Nanobody design against a Symbiopectobacterium DUF3168 protein

The target is a DUF3168 domain-containing protein from an unclassified Symbiopectobacterium, possibly a single domain of it. The site is a long loop with neighboring strands and a helix near the N-terminus. All structures and changes in binding described here are computed, not measured.

Target sequence: MTETDIHPLIAGIANGNVYPYIIPLNSEGEPAISPPWVVFSFVSQLSADVLCGPAETTSSVQFDIYAKTIAQARDIRSAVIAAVSPLAPAHQMLTQEFDTETALYRATAELQFID

Starting nanobody: QVQLQESGGGLVQAGGSLRLSCAASGNTSGILFMGWYRQAPGKERELVASIFHEFGTAYADSVKGRFTISRDNAKNTVYLQMNSLKPEDTAVYYCAAVKLEGNDPVILLKKKPLYWGQGTQVTVSS

Predicted structure:
């Protein structure tokens, strides 16, 4: 599984502000887009043998949603989780925090995908 | 370190085309995106186009439909195809890259330093 399996499912969320790993930056190295946005990253990939057929790969993908309010961040996270449901993710871990440097809320979902 | 070398700038008449190239060399592992920026006389440097790894392109509104960013991963080279050029496109064009090093956070919450090329002049005459 790669970024090309995830991005098309969520590309319309957050007004299209969905990027792998990092958002567009201005010349000062700061965000060139306005919140809300979604960043997703493959945080680990593990291959395991199976009894029959090719080895299975488990991918842990972290989705981070940045928004000006916690309610908006949570709503967008829910939309992301619904959008990736055709891939049958497992092991859902949800967290939220406030980033004082950007004055934005971050809602996070870490999901596991087996393929 | 990453070194970026631009080429392809020059003088062109309005309505014409140019293709800019940016070759990345040195320690290129960990580059997250590469982009083109431009700075017109008396103005701040602005993002023109960016490309994220295998996909994910972004363009400034002023160049949408006229400029196309592309990448040749085998050559570590990024291109900017500029069509239907206008006098207001006159600027120094800079290639830039963002690289994660070590255990830097993947998610950008603070200012990230960019690696810059030397710049290439594009002049569009009326």

Numbering is sequential along each chain and follows no antibody scheme. At the start, the binder's Leu32, Phe33, Phe52 and Val98 gather around target Ile22, while framework Tyr37 and Arg45 hydrogen-bond to the same loop. Each candidate adds binder mutations to the working design, the best so far, and is compared with it.

The predicted effect of p.Leu32Ile/p.Leu108Phe/p.Leu114Tyr on target binding is unfavorable. Binder Leu32 in CDR1 and Leu108 in CDR3 both rest on target Ile22, while Leu114 only grazes the loop. The candidate has no reliable pose, so contacts cannot show which change of shape is responsible.

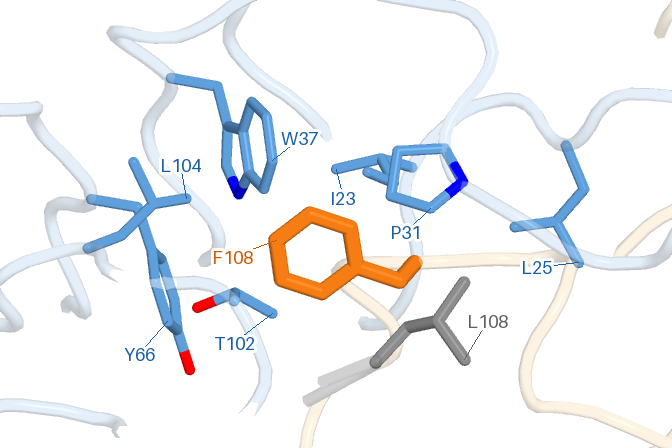
p.Leu108Phe overlaid on the earlier pose near target Ile23, Trp37 and Tyr66, with the old side chain gray, the new one orange and target residues blue. Here and below, any dashes link polar atoms that lie close in one sampled model; the text counts only contacts that most of the models share.

Mutant p.Phe33Tyr/p.Phe55Gly/p.Pro113Ser has greatly diminished predicted binding. Binder Phe33 lies against target Ile22 and Leu25, Phe55 in CDR2 covers the helix at Glu3, Thr4 and His7, and Pro113 makes no lasting contact. Glycine removes the ring from the helix, a plausible cost, but no dependable pose emerges to confirm it.

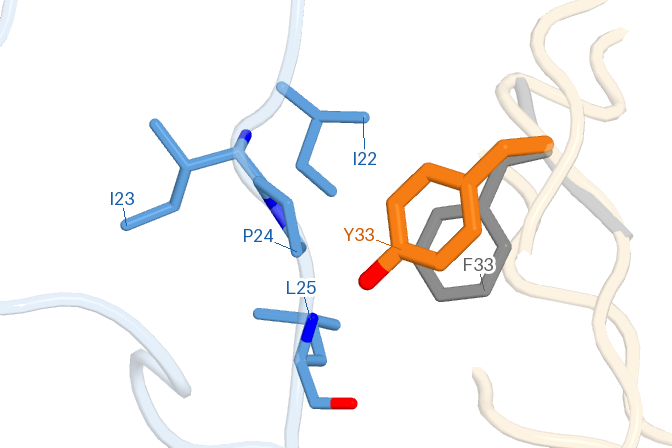
p.Phe33Tyr overlaid on the earlier pose beside target Ile22, Ile23, Pro24 and Leu25.

The modelled interaction with the p.Phe33Tyr/p.Ala58Tyr variant benefits greatly. Binder Tyr33 keeps the phenylalanine's contacts, adds target Pro24 and hydrogen-bonds to the backbone of Leu25. In CDR2, where Ala58 hardly reaches the target, Tyr58 lies against its Tyr19, Pro24 and Ile33. Aromatic rings suit proline and other nonpolar surfaces, so both mutations may contribute. Tyr33 alone evidently does not explain the previous loss. This becomes the working design.

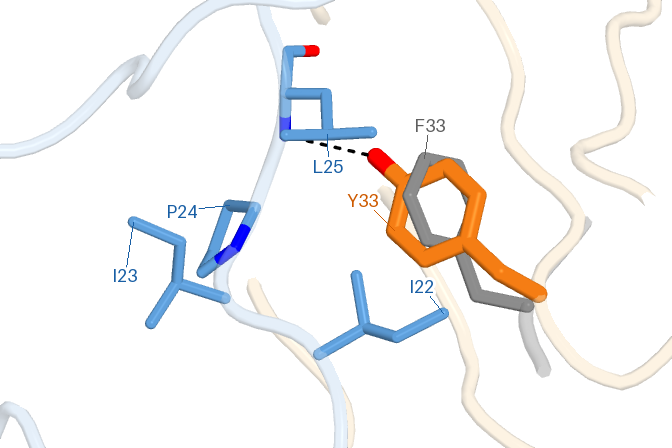
p.Phe33Tyr with target Ile22, Ile23, Pro24 and Leu25.

For p.Tyr58Ile/p.Leu109Val, the prediction is strongly unfavorable. Binder Ile58 still meets target Tyr19 and Pro24 but loses Ile33. In CDR3, Val109 gives up the leucine's packing against target Trp37, Tyr66 and Thr102 for glancing contacts. Both replacements remain hydrophobic, which suggests that reach and shape matter too.

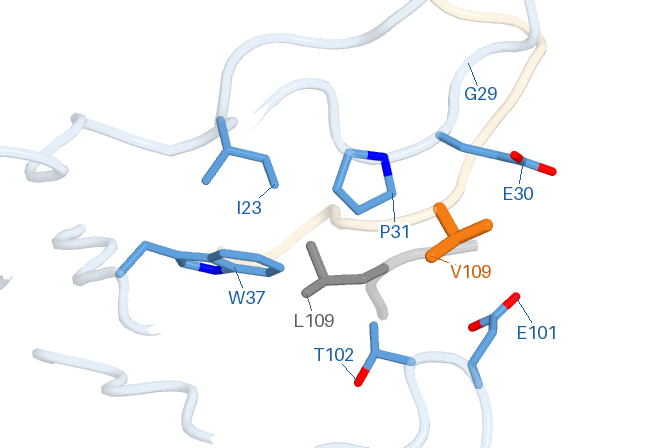
p.Leu109Val among target Ile23, Pro31, Trp37, Glu101 and Thr102.

In mutant p.Ile107Asp/p.Leu114Ser, computed binding is sharply diminished. The backbone of binder Ile107 hydrogen-bonds to target Tyr66 and Arg106, and binder Leu114 touches target Ser27. Neither polar replacement holds a contact, and Asp107 forms no salt bridge with the arginine. Framework Arg45 also loses its bond to target Ser27, suggesting a wider loosening.

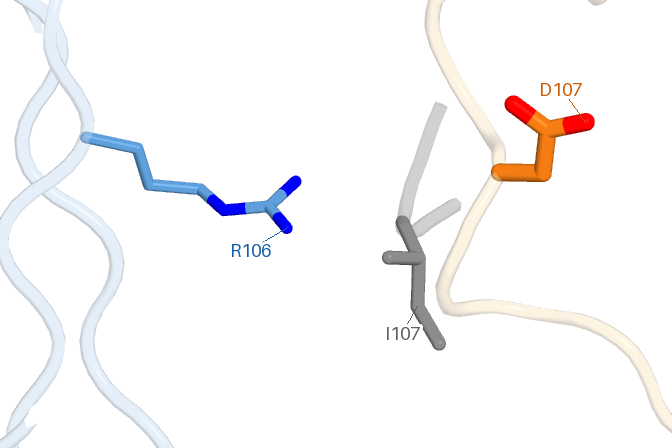
p.Ile107Asp and target Arg106.

The interaction with the p.Glu54Leu/p.Gly56Val/p.Lys112Tyr variant is predicted to benefit. Binder Val56 packs against target His7, Tyr19 and Pro20, filling space that glycine leaves open. In CDR3, Tyr112 keeps the lysine's contact with target Leu25 and backbone bond to Gly29, and adds Ile22. Binder position 54 has no stable contact before or after. Extra nonpolar packing is a likely explanation, though the pose also shifts and no mutation is isolated. All three enter the working design.

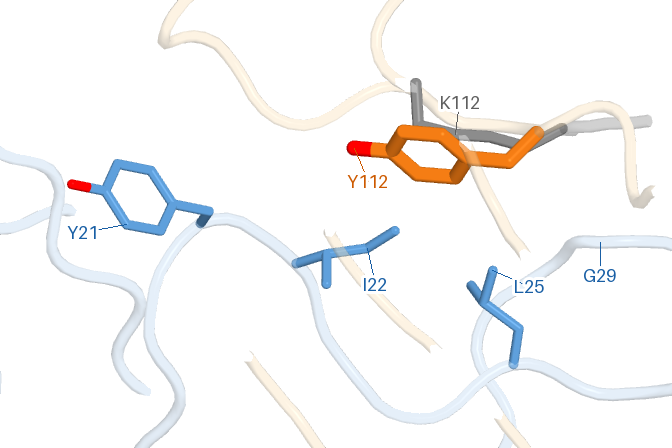
p.Lys112Tyr with target Tyr21, Ile22, Leu25 and Gly29.

The computed effect of p.Lys110Asn/p.Leu114Tyr is unfavorable. Binder Lys110 in CDR3 forms a salt bridge with target Glu101, which neutral asparagine cannot replace. Binder Tyr114 gains a hydrogen bond to the backbone of target Asn26, but Tyr33 loses its packing on target Pro24 and Leu25, and framework Glu44 approaches the like-charged target Glu28. These costs apparently outweigh the new bond.

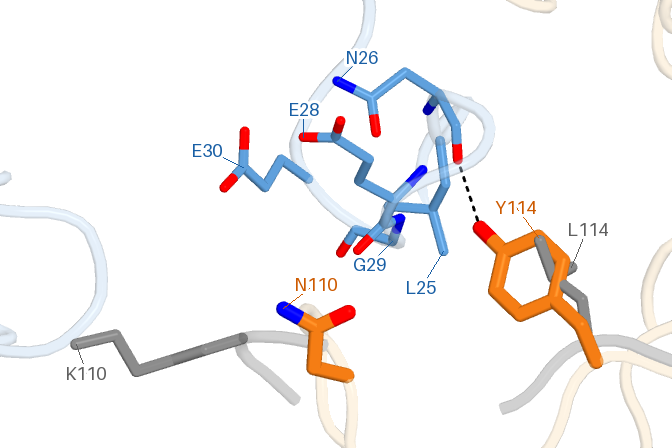
p.Lys110Asn/p.Leu114Tyr, with the earlier binder overlaid on the new pose, near target Leu25, Asn26, Glu28, Gly29 and Glu30.

Mutant p.Tyr58Val/p.Ile107Pro shows diminished binding in the model. Binder Val58 retains target Tyr19 but no longer reaches Pro24 or Ile33. In the shifted pose, binder position 107 has no persistent contact as either isoleucine or proline. The lost ring is the more visible cause, although proline could also reshape CDR3.

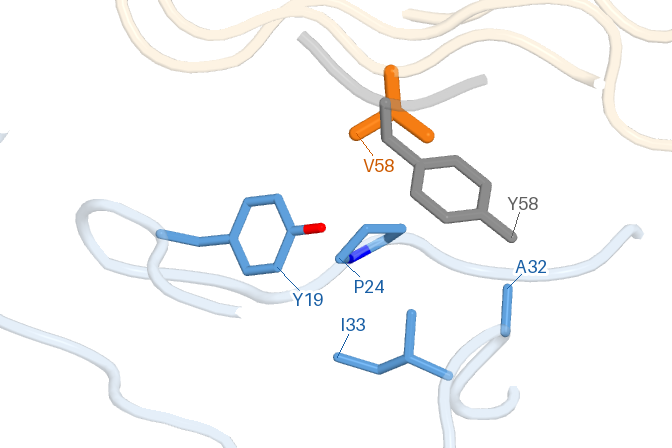
p.Tyr58Val with target Tyr19, Pro24, Ala32 and Ile33.

The predicted interaction with the p.Tyr33Asp/p.Phe52Leu/p.Leu114Ile variant suffers. Binder Asp33 loses the bond to target Leu25 and only brushes Ile22, a poor neighbor for a charge. Phe52 in CDR2 spans target Tyr19, Pro20, Ile22, Ile23 and Pro24, whereas leucine keeps just Tyr19 and Ile22. Binder Ile114 holds target Ser27 but drops Gly29. The thinner cover over the loop probably explains the decline.

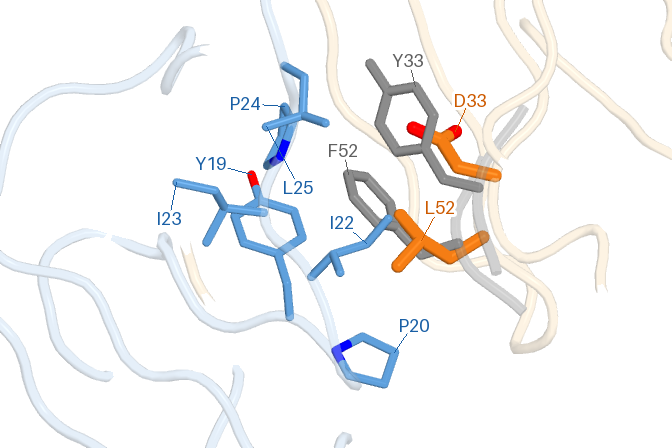
p.Phe52Leu/p.Tyr33Asp against target Tyr19, Pro20 and Ile22 through Leu25.

For p.Tyr58Gly/p.Leu114Tyr, the computed result is highly unfavorable. Glycine removes the binder ring that spans target Tyr19, Pro24 and Ile33, while tyrosine adds bulk where Leu114 meets target Ser27 and Gly29. Either could hurt, but the pose is too uncertain to separate them.

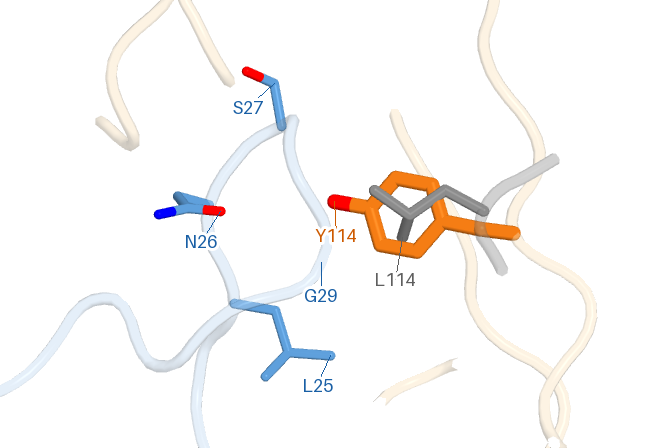
p.Leu114Tyr near target Leu25, Asn26, Ser27 and Gly29.

With mutant p.Tyr112Trp/p.Leu114Val, expected binding is diminished. Binder Trp112 keeps neither the tyrosine's packing on target Ile22 and Leu25 nor its backbone bond to Gly29, and Val114 lets go of target Ser27 and Gly29. The larger ring may not fit, or the shorter valine may leave this end of CDR3 unsupported.

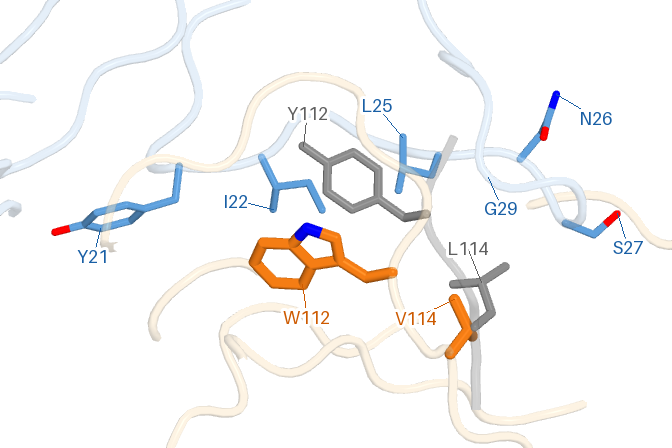
p.Tyr112Trp/p.Leu114Val beside target Ile22, Leu25, Ser27 and Gly29.

The modelled interaction with the p.Tyr33Ile/p.Tyr58Gln variant suffers badly. Binder Ile33 touches only target Ile22 and has no hydroxyl to offer the Leu25 backbone. Binder Gln58 reaches target Tyr19 and Pro24 but misses the target's Ile33. Neither seems able to stand in for a broad, flat ring.

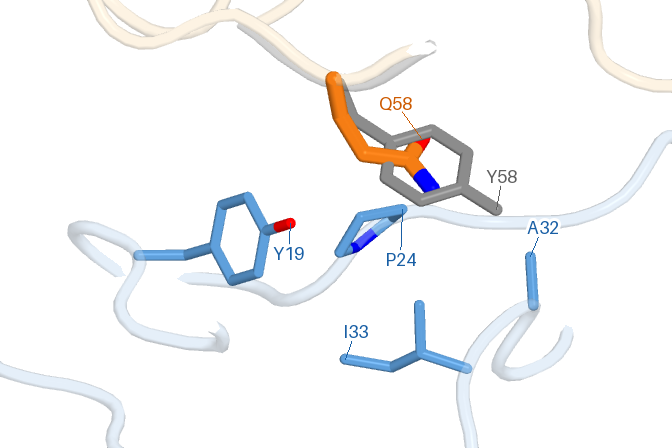
p.Tyr58Gln with target Tyr19, Pro24, Ala32 and Ile33.

The prediction for p.Tyr33Val/p.Phe52Pro/p.Tyr112Ser is very unfavorable. Binder Val33 retains only target Ile22, and Pro52 only target Pro20. Binder Ser112 preserves the backbone bond to target Gly29 but loses Ile22 and Leu25. That bond apparently cannot compensate for stripping the aromatic side chains from around the loop.

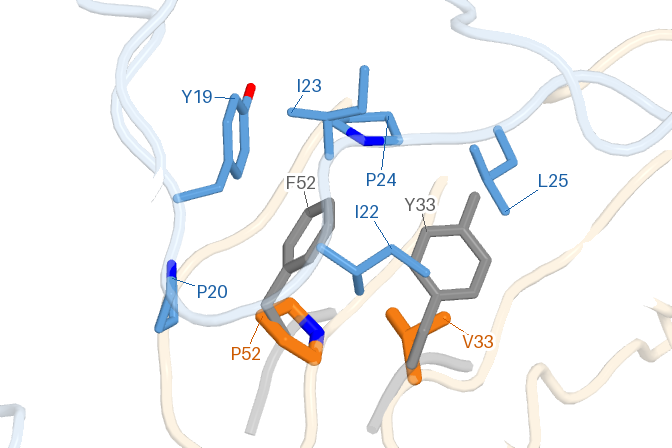
p.Phe52Pro/p.Tyr33Val against target Tyr19, Pro20 and Ile22 through Leu25.

Mutant p.Tyr33Trp/p.Phe55Ile has much diminished predicted binding. Binder Trp33 merely skims target Ile22 and loses Pro24 and Leu25, suggesting that not every aromatic fits here. Binder Ile55 keeps target Thr4 but leaves Glu3 and His7, and neighboring binder His53 loses its hydrogen bond to target Glu3.

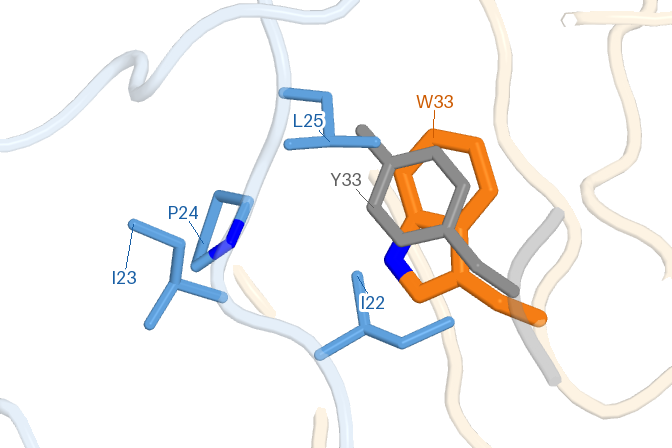
p.Tyr33Trp with target Ile22, Ile23, Pro24 and Leu25.

The computed interaction with the p.Phe55His/p.Val98Gln/p.Lys111Arg variant suffers severely. Binder His55 does not hold the target helix, and Gln98 in CDR3 trades the valine's packing on target Ile22 for faint contact. Binder Arg111 loses the lysine's contact with target Glu30 despite keeping the charge. Greater polarity at positions 55 and 98 may be part of the cost.

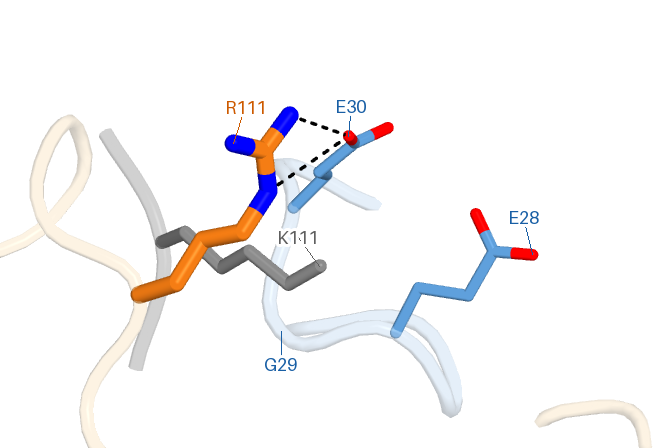
p.Lys111Arg near target Glu28, Gly29 and Glu30.

The best design overall is the working design carrying p.Phe33Tyr/p.Glu54Leu/p.Gly56Val/p.Ala58Tyr/p.Lys112Tyr. It is predicted to bind far better than the starting nanobody, and its modelled interface is confident.

Final nanobody: QVQLQESGGGLVQAGGSLRLSCAASGNTSGILYMGWYRQAPGKERELVASIFHLFVTYYADSVKGRFTISRDNAKNTVYLQMNSLKPEDTAVYYCAAVKLEGNDPVILLKKYPLYWGQGTQVTVSS

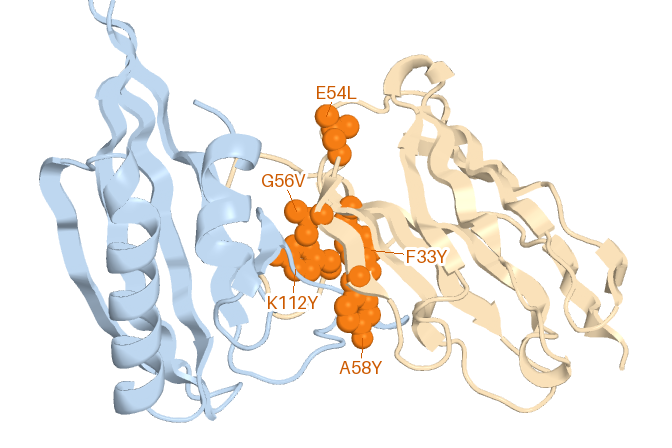
The final complex, with the target pale blue, the binder pale orange and side chains that differ from the start as orange spheres.

The predictions favor a binder that surrounds the target's nonpolar stretch from Tyr19 to Leu25 with well-fitted rings. Binder Tyr33 supplies both packing and a bond to the target's Leu25 backbone, Phe52 spans most of the stretch, Tyr58 extends to target Ile33, and Tyr112 covers target Ile22 and Leu25. On the target's helix, the favored binder residues are Phe55 and a compact hydrophobic Val56. Binder Val98 against target Ile22, Lys110 opposite target Glu101, Leu114 beside target Ser27 and Gly29, and the framework bonds from Tyr37 and Arg45 complete the interface.

The predictions weigh against smaller or charged replacements for those rings, tryptophan at binder position 33 or 112, and replacing Leu114. Because every candidate combines mutations, these preferences are inferences from groups of changes, and the contribution of any single residue remains uncertain.